# An antibody Fv against a Pseudomonas phage tail protein

A loop proline, with a phenylalanine and a leucine close by, marks the site examined here on a phage tail protein from Pseudomonas sp. PA15(2017). All structures and binding effects came from computation rather than experiment.

Target sequence: MISIKLSPFRGDQPAPSVSTNGFALTINGEVFDFSPLQDGQALPATAVNSEWFTDEITRAGDTLFVTLRLPYGLNPSDAVAFPDPIRVTKAGTVKLPLDAGPDLAELPWPVDGEEAP

Starting Fv: VH: EVQLQESGPSLVKPSQTLSLTCSVTGDSVTSGAWSWIRKFPGNKLEYMGYIFEGDLTSYHPSLKSRISITRDTSKNQHYLQLSSVTTEDTATYYCANFTPDYWGEGTLVTVSA VL: DIVLTQSPATLSVTPGDSVSLSCRASQSVSNIFHWYQQKSHESPRLLIKYVTTLESGIPSRFSGSGSGTDFTLSINSVETEDFGMYFCQQWSNGLMTFGGGTKLEIK

In silico complex, binder last:
């Protein structure tokens, strides 16, 4: 099992793609395998070559504990600003909290009453 | 692609220290875990141990008193030292990553008087 | 203290046969369980990782299954390039162990 704590930060970058298999996390296509981390050991985030890990990675029993940075825009929802930890028990994609705010890149046409871009 | 290549002596006398070097290309030895595995005559494989990020090490219990795995990040190499060898340490030695899914070509080390 | 017992020790087959290779653990093991092939004068090659995941570049005729103490490598329609040694491997709590191997040979 992987317990993922999220650490929000203000940034313009998109949230990362995250998936898991065993004690390995794939983040934006790059694999980080923590299977070598034994029960009771800790690994500082600075020992991992990735900006997405921000706190100690720890192993307790069959649970890996990681903290990942979560970017947020200007007016984040509570789910993004104060995210709950995610428990991952199955391999596959991890759903991160998302803001439902508008994305102007998704609008195909100027709307009535607004200047065209 | 990741490539590993062992180097070191092919013949070592009993009671000496076996020292092997693994040269890694295509990945950094600072990331992940890097291991040594040996194959005895008779096709028995033994996972000797590994070095992981933060210089965390784990060794096979039967070897713990005489094995050392270290790395040099500036050369992108990791090393095996096995002290007080006997003829029972005669084997083909492989360097590898953790799983392993990348193996070196292997080097035969014979321990003989 | 986990022992992996592979059976049979030798398996003689004709190309085109489908076969199963068994690996039994002395106690329950995790899904950190892998299968390797080693041909003469070559380094071992990872076939299947995490019980069921096919390694990149490995033909789809290879598959893995099992849990707990009983694990199986299956080869559907053996080809002449498949003969050699097959090893299972498990990892638990800092100790990685290999099985004794199964030799797959042409009848």

Numbering is sequential along each chain. Antibody residues are labelled VH or VL, and unlabelled residues belong to the target. Initially, VH Ala33, Tyr50, Phe52 and Phe98 surrounded Pro36. Each trial modified the current lead and was compared with it.

## The VL periphery and CDR-H2

Trial 1 made VL V51A, shortening a CDR-L2 valine that had no persistent target contact. The mutation was predicted to be deleterious. No reliable binding mode emerged, and the contacts offered no explanation.

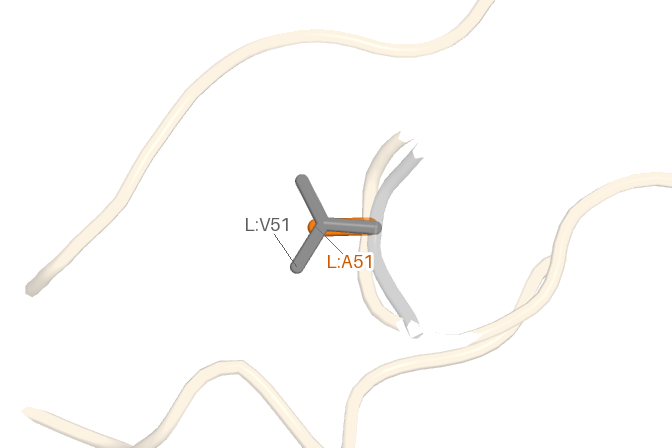
VL V51A overlaid on the lead's pose, with no target residue near enough to draw (in close-ups, old side chains are gray, new ones orange and target residues blue). Throughout, dashed lines are the polar contacts of just the one model drawn; the text follows the consensus of the predictions, so the two can differ.

Trial 2 combined VH G54K + VL I32L. The glycine grazed Leu43 and Ala47, while the isoleucine rested on Phe23. This variant was a poorer predicted binder. Its placement was uncertain, and neither mutation could be singled out.

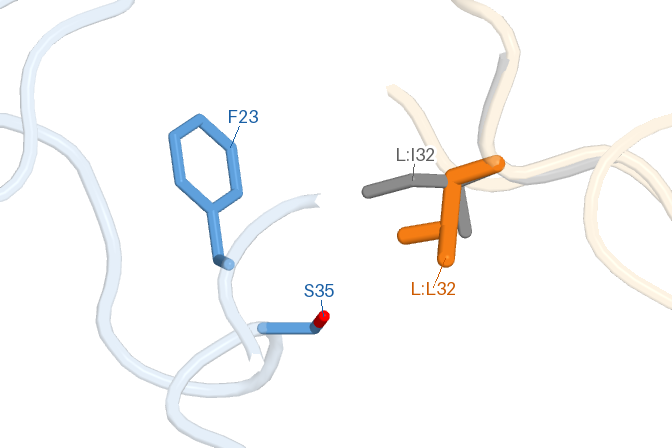
VL I32L overlaid on the lead's pose, with Phe23 and Ser35.

In trial 3, VH L56N replaced a leucine that brushed Leu37, Gln41 and Ala42. A large predicted loss followed. The complex could not be modelled with confidence, but a polar amide may suit this partly hydrophobic edge poorly.

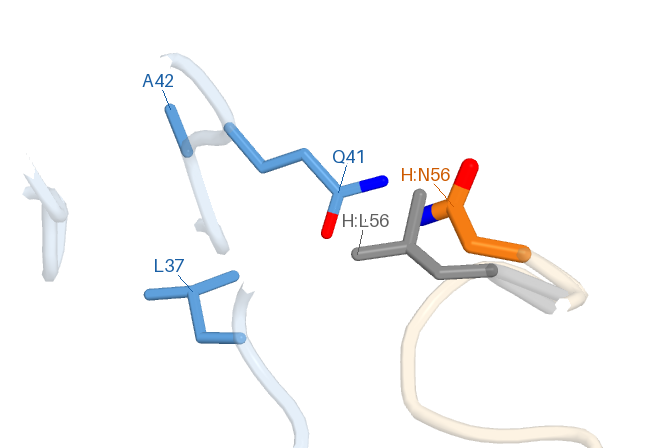
VH L56N overlaid on the lead's pose, with Leu37, Gln41 and Ala42.

Trial 4 introduced VH E53Y + VL V51A. The glutamate lay against Leu43, and the valine had no lasting contact. The pair was computed to be strongly favorable and became the current lead. VH Tyr53 packed against Phe34, Leu43, Ala47 and Val48, while VL Ala51 stayed out of contact. VH Leu56 settled onto Gln41 and Leu43, and VL Ile32 left Phe23. Since VL V51A alone had been unfavorable, the gain pointed to the tyrosine, which probably covered a hydrophobic patch ill suited to a carboxylate.

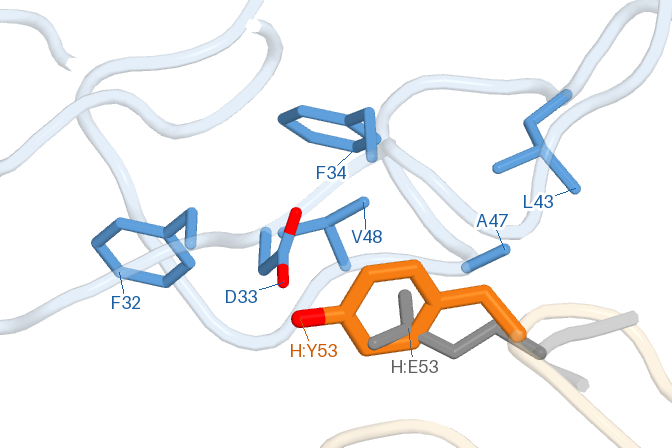
VH E53Y with Phe34, Leu43, Ala47 and Val48.

Trial 5 tested VH F52W + Y53F. The phenylalanine contacted Phe34, Pro36 and Leu37, and the tyrosine covered the adjoining patch. Together, the mutations were predicted to be highly deleterious. No dependable pose was obtained; the larger indole, the missing hydroxyl or both could have been responsible.

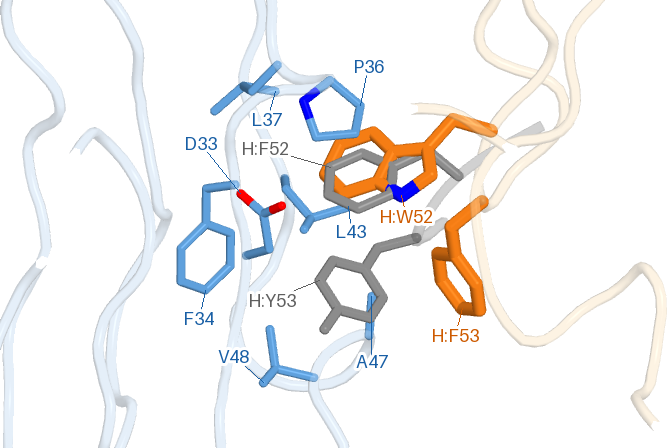
VH F52W + Y53F with Phe34, Pro36, Leu37 and Leu43.

Trial 6 changed only the ring contacting Phe34, Pro36 and Leu37, through VH F52K. The variant was a much poorer predicted binder. Its orientation was unresolved, plausibly because a flexible, charged chain could not replace a flat ring among nonpolar residues.

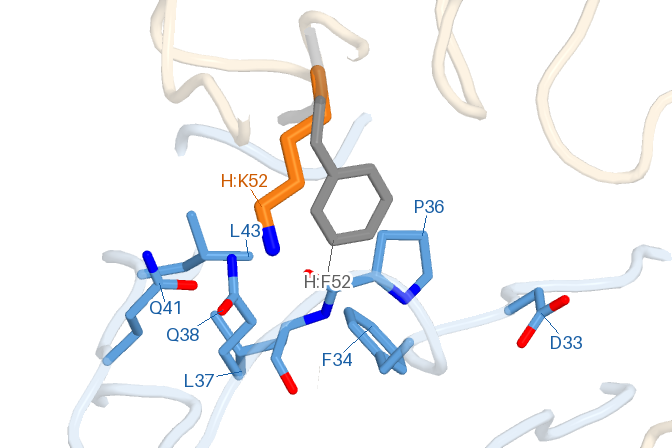
VH F52K overlaid on the lead's pose, with Phe34, Pro36 and Leu37.

## Around Pro36 and the neighboring surface

Trial 7 paired VH F98L + VL Y50R. The CDR-H3 phenylalanine lay against Ser35 and Pro36, whereas the tyrosine only skimmed Asp33. The combination was computed to be very unfavorable. It gave no trustworthy complex, and the effects of removing the two rings could not be separated.

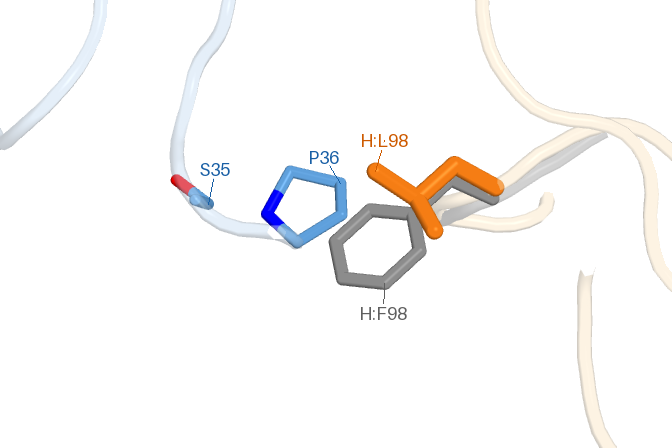
VH F98L overlaid on the lead's pose, with Ser35 and Pro36.

In trial 8, VH A33E replaced the CDR-H1 methyl group touching Pro36. The predicted loss was large. No clear binding mode remained, perhaps because glutamate was too long for this space and brought negative charge near the target's Asp33.

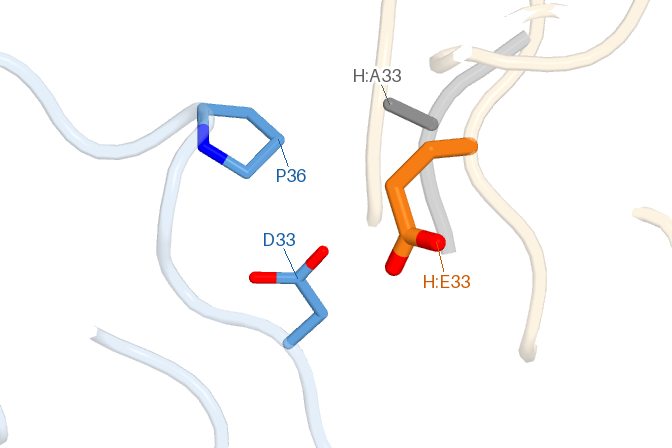
VH A33E overlaid on the lead's pose, with the target's Asp33 and Pro36.

Trial 9 made VH Y53D at the ring covering Phe34, Leu43, Ala47 and Val48. This was predicted to be strongly deleterious. The new contacts were uncertain, but the result agreed with trial 4: an acidic side chain appeared mismatched to this patch.

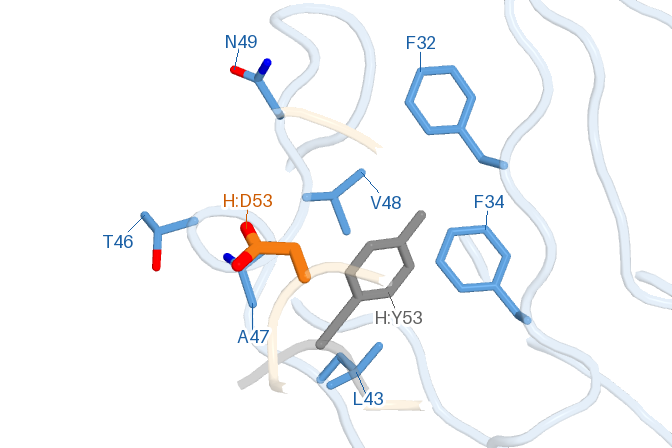
VH Y53D with Phe34, Leu43, Ala47 and Val48.

Trial 10 used VH F98S to remove the ring beside Ser35 and Pro36. It yielded a far poorer predicted binder. The serine merely brushed Asp33, and VH Leu56 lost Gln41, although VL Ile32 regained Phe23. Serine was presumably too small to cover the proline.

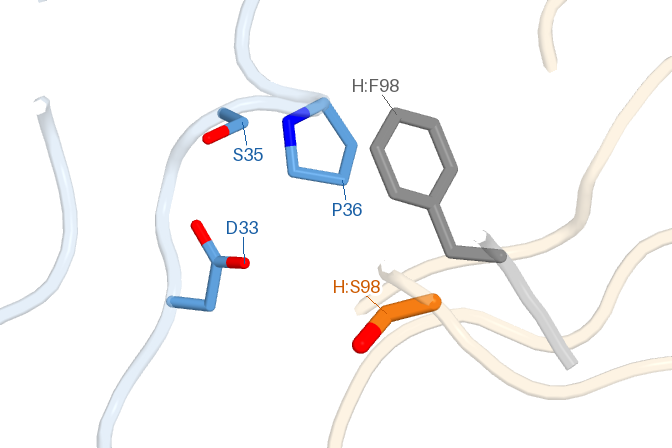
VH F98S with Asp33, Ser35 and Pro36.

In trial 11, VH L56F enlarged the side chain resting on Gln41 and Leu43. The change was computed to be unfavorable. The ring kept Gln41 but lost Leu43, suggesting that leucine's branched shape mattered as well as its hydrophobicity.

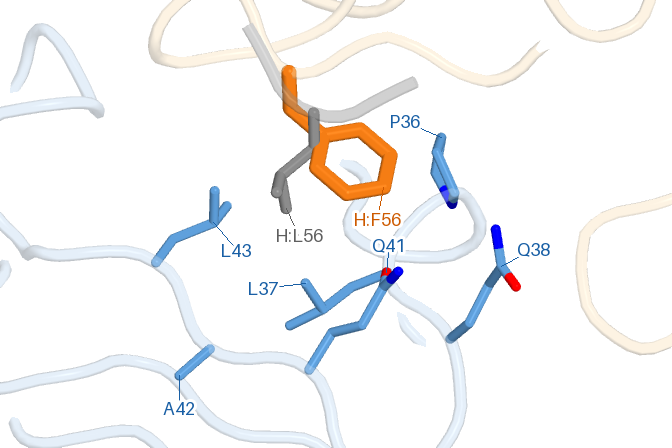
VH L56F with Leu37, Gln41 and Leu43.

Trial 12, VH F98A, again altered the phenylalanine contacting Ser35 and Pro36. The outcome was a large predicted loss. Alanine made no stable contact, and VH Leu56 parted from Gln41. VL Ile32 picked up Phe23 and Ser35, and VL Tyr50 picked up Asn21, evidently without compensating. As with serine, lost coverage of Pro36 was the likely cause.

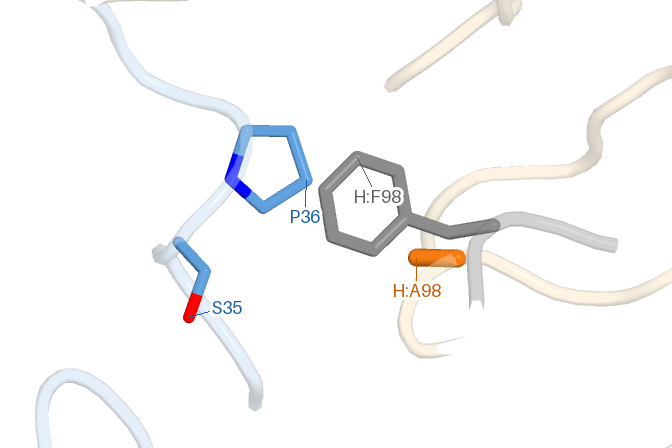
VH F98A with Ser35 and Pro36.

## CDR-H2 along the Phe34 to Val48 stretch

Trial 13 introduced VH S58N at a serine hydrogen-bonded to Gln38. It was predicted to be beneficial and was carried forward as the current lead. The asparagine lay against Gln38 and hydrogen-bonded to Gln41, while Gln38 gained hydrogen bonds with VH Tyr50 and the backbone of VL Gly94. The longer amide probably allowed a polar network involving both glutamines.

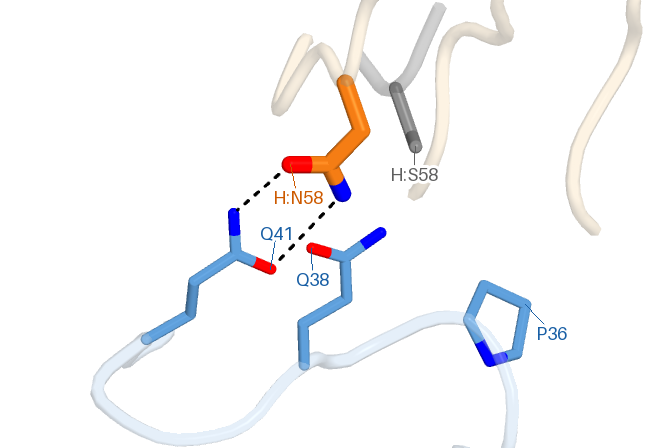
VH S58N with Pro36, Gln38 and Gln41.

Trial 14 combined VH F52W + Y53H. The phenylalanine now contacted Phe34, Pro36, Leu37 and Leu43, and the tyrosine still covered Phe34, Leu43, Ala47 and Val48. The pair was computed to be highly unfavorable, and no convincing pose resulted. Tryptophan was shared with trial 5, but the smaller, more polar histidine could also have contributed.

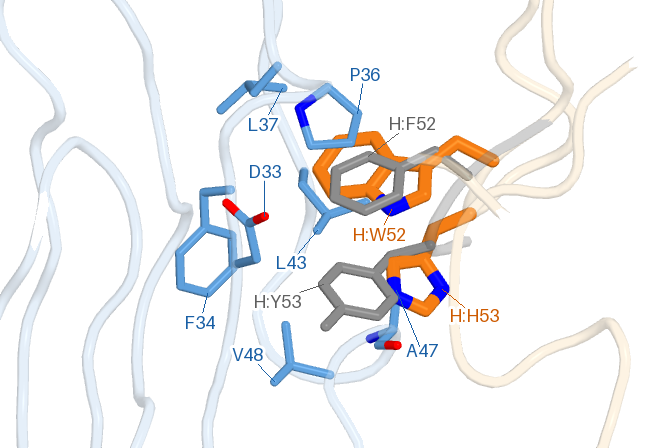
VH F52W + Y53H with Phe34, Pro36, Leu43 and Val48.

In trial 15, VH G54L added a side chain where glycine just reached Ala47. A large predicted loss resulted. The leucine contacted Leu43, Pro44 and Ala47, but VH Asn58 lost its hydrogen bond to Gln41. The added bulk may have shifted CDR-H2, or the loop may have needed glycine's backbone freedom.

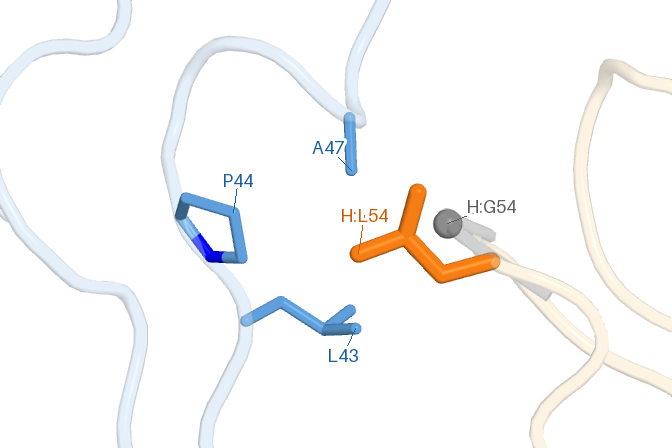
VH G54L with Leu43, Pro44 and Ala47.

Trial 16 made VH Y53W + L56D. The tyrosine spanned Phe34, Leu43, Ala47 and Val48, and the leucine touched Gln41 and Leu43. This was a much poorer predicted binder, and it could not be placed reliably. Aspartate may have suffered as asparagine did in trial 3, but the tryptophan's role remained unknown.

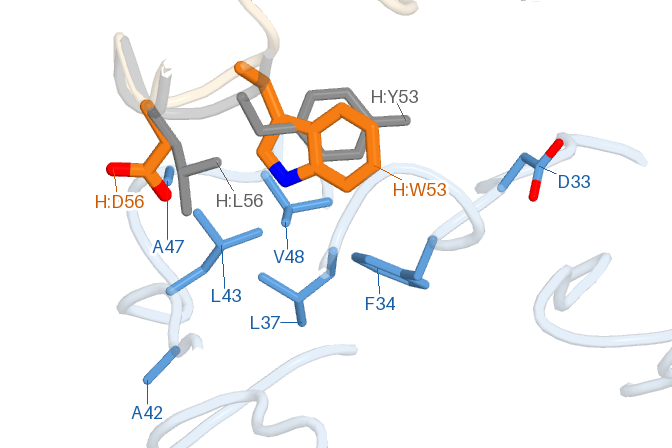
VH Y53W + L56D overlaid on the lead's pose, with Phe34, Leu43 and Val48.

Trial 17, VH F52Y, added a hydroxyl to the ring contacting Phe34, Pro36, Leu37 and Leu43. It was predicted to be strongly deleterious. No well-defined complex emerged, so it could only be inferred that the site lacked room or a polar partner for the hydroxyl.

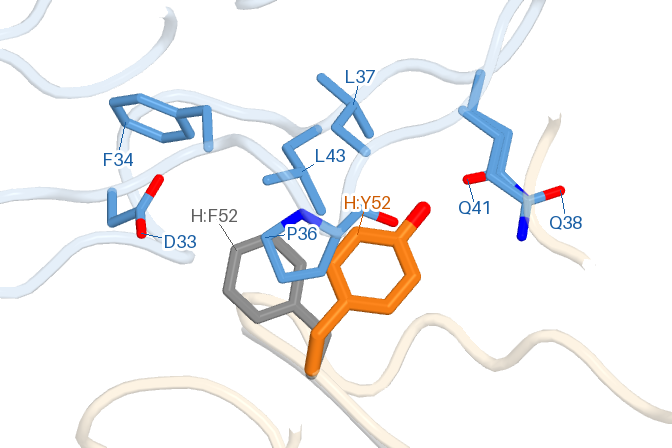
VH F52Y overlaid on the lead's pose, with Phe34, Pro36, Leu37 and Leu43.

## The interface as a whole

The best design, from trial 13, carried VH E53Y + S58N and VL V51A. It was a far better predicted binder than the starting Fv, with a confidently modelled interface.

Final Fv: VH: EVQLQESGPSLVKPSQTLSLTCSVTGDSVTSGAWSWIRKFPGNKLEYMGYIFYGDLTNYHPSLKSRISITRDTSKNQHYLQLSSVTTEDTATYYCANFTPDYWGEGTLVTVSA VL: DIVLTQSPATLSVTPGDSVSLSCRASQSVSNIFHWYQQKSHESPRLLIKYATTLESGIPSRFSGSGSGTDFTLSINSVETEDFGMYFCQQWSNGLMTFGGGTKLEIK

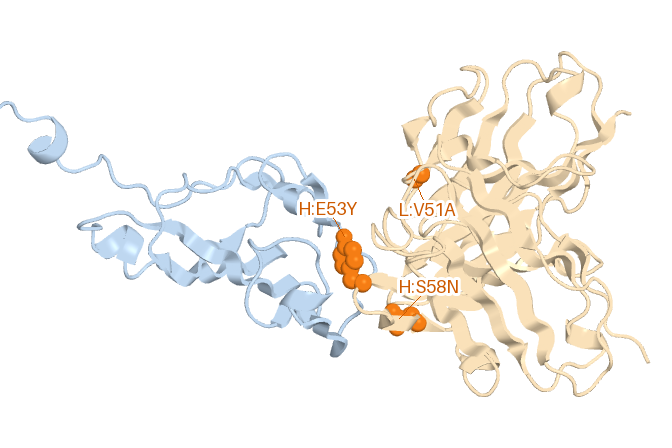
The final complex, with the target pale blue, the Fv pale orange and side chains differing from the start as orange spheres.

The predictions favored a closely fitted, largely nonpolar VH surface. Around Pro36, this meant small Ala33, phenylalanines at 52 and 98, and the unvaried Tyr50, which also hydrogen-bonded to the proline backbone. The patch of Phe34, Leu43, Ala47 and Val48 favored VH Tyr53, with Gly54 and branched Leu56 alongside. Polarity was best placed at Gln38 and Gln41, engaged by VH Asn58, with VH Tyr50 and the VL Gly94 backbone also bonding to Gln38.

The predictions argued against acids at VH 33 or 53, a charge or hydroxyl at VH 52, bulk at VH 54, polar or aromatic replacements at VH 56, and small residues at VH 98. Extra contacts brought no predicted benefit when they came at the cost of Pro36 packing or the Gln41 hydrogen bond.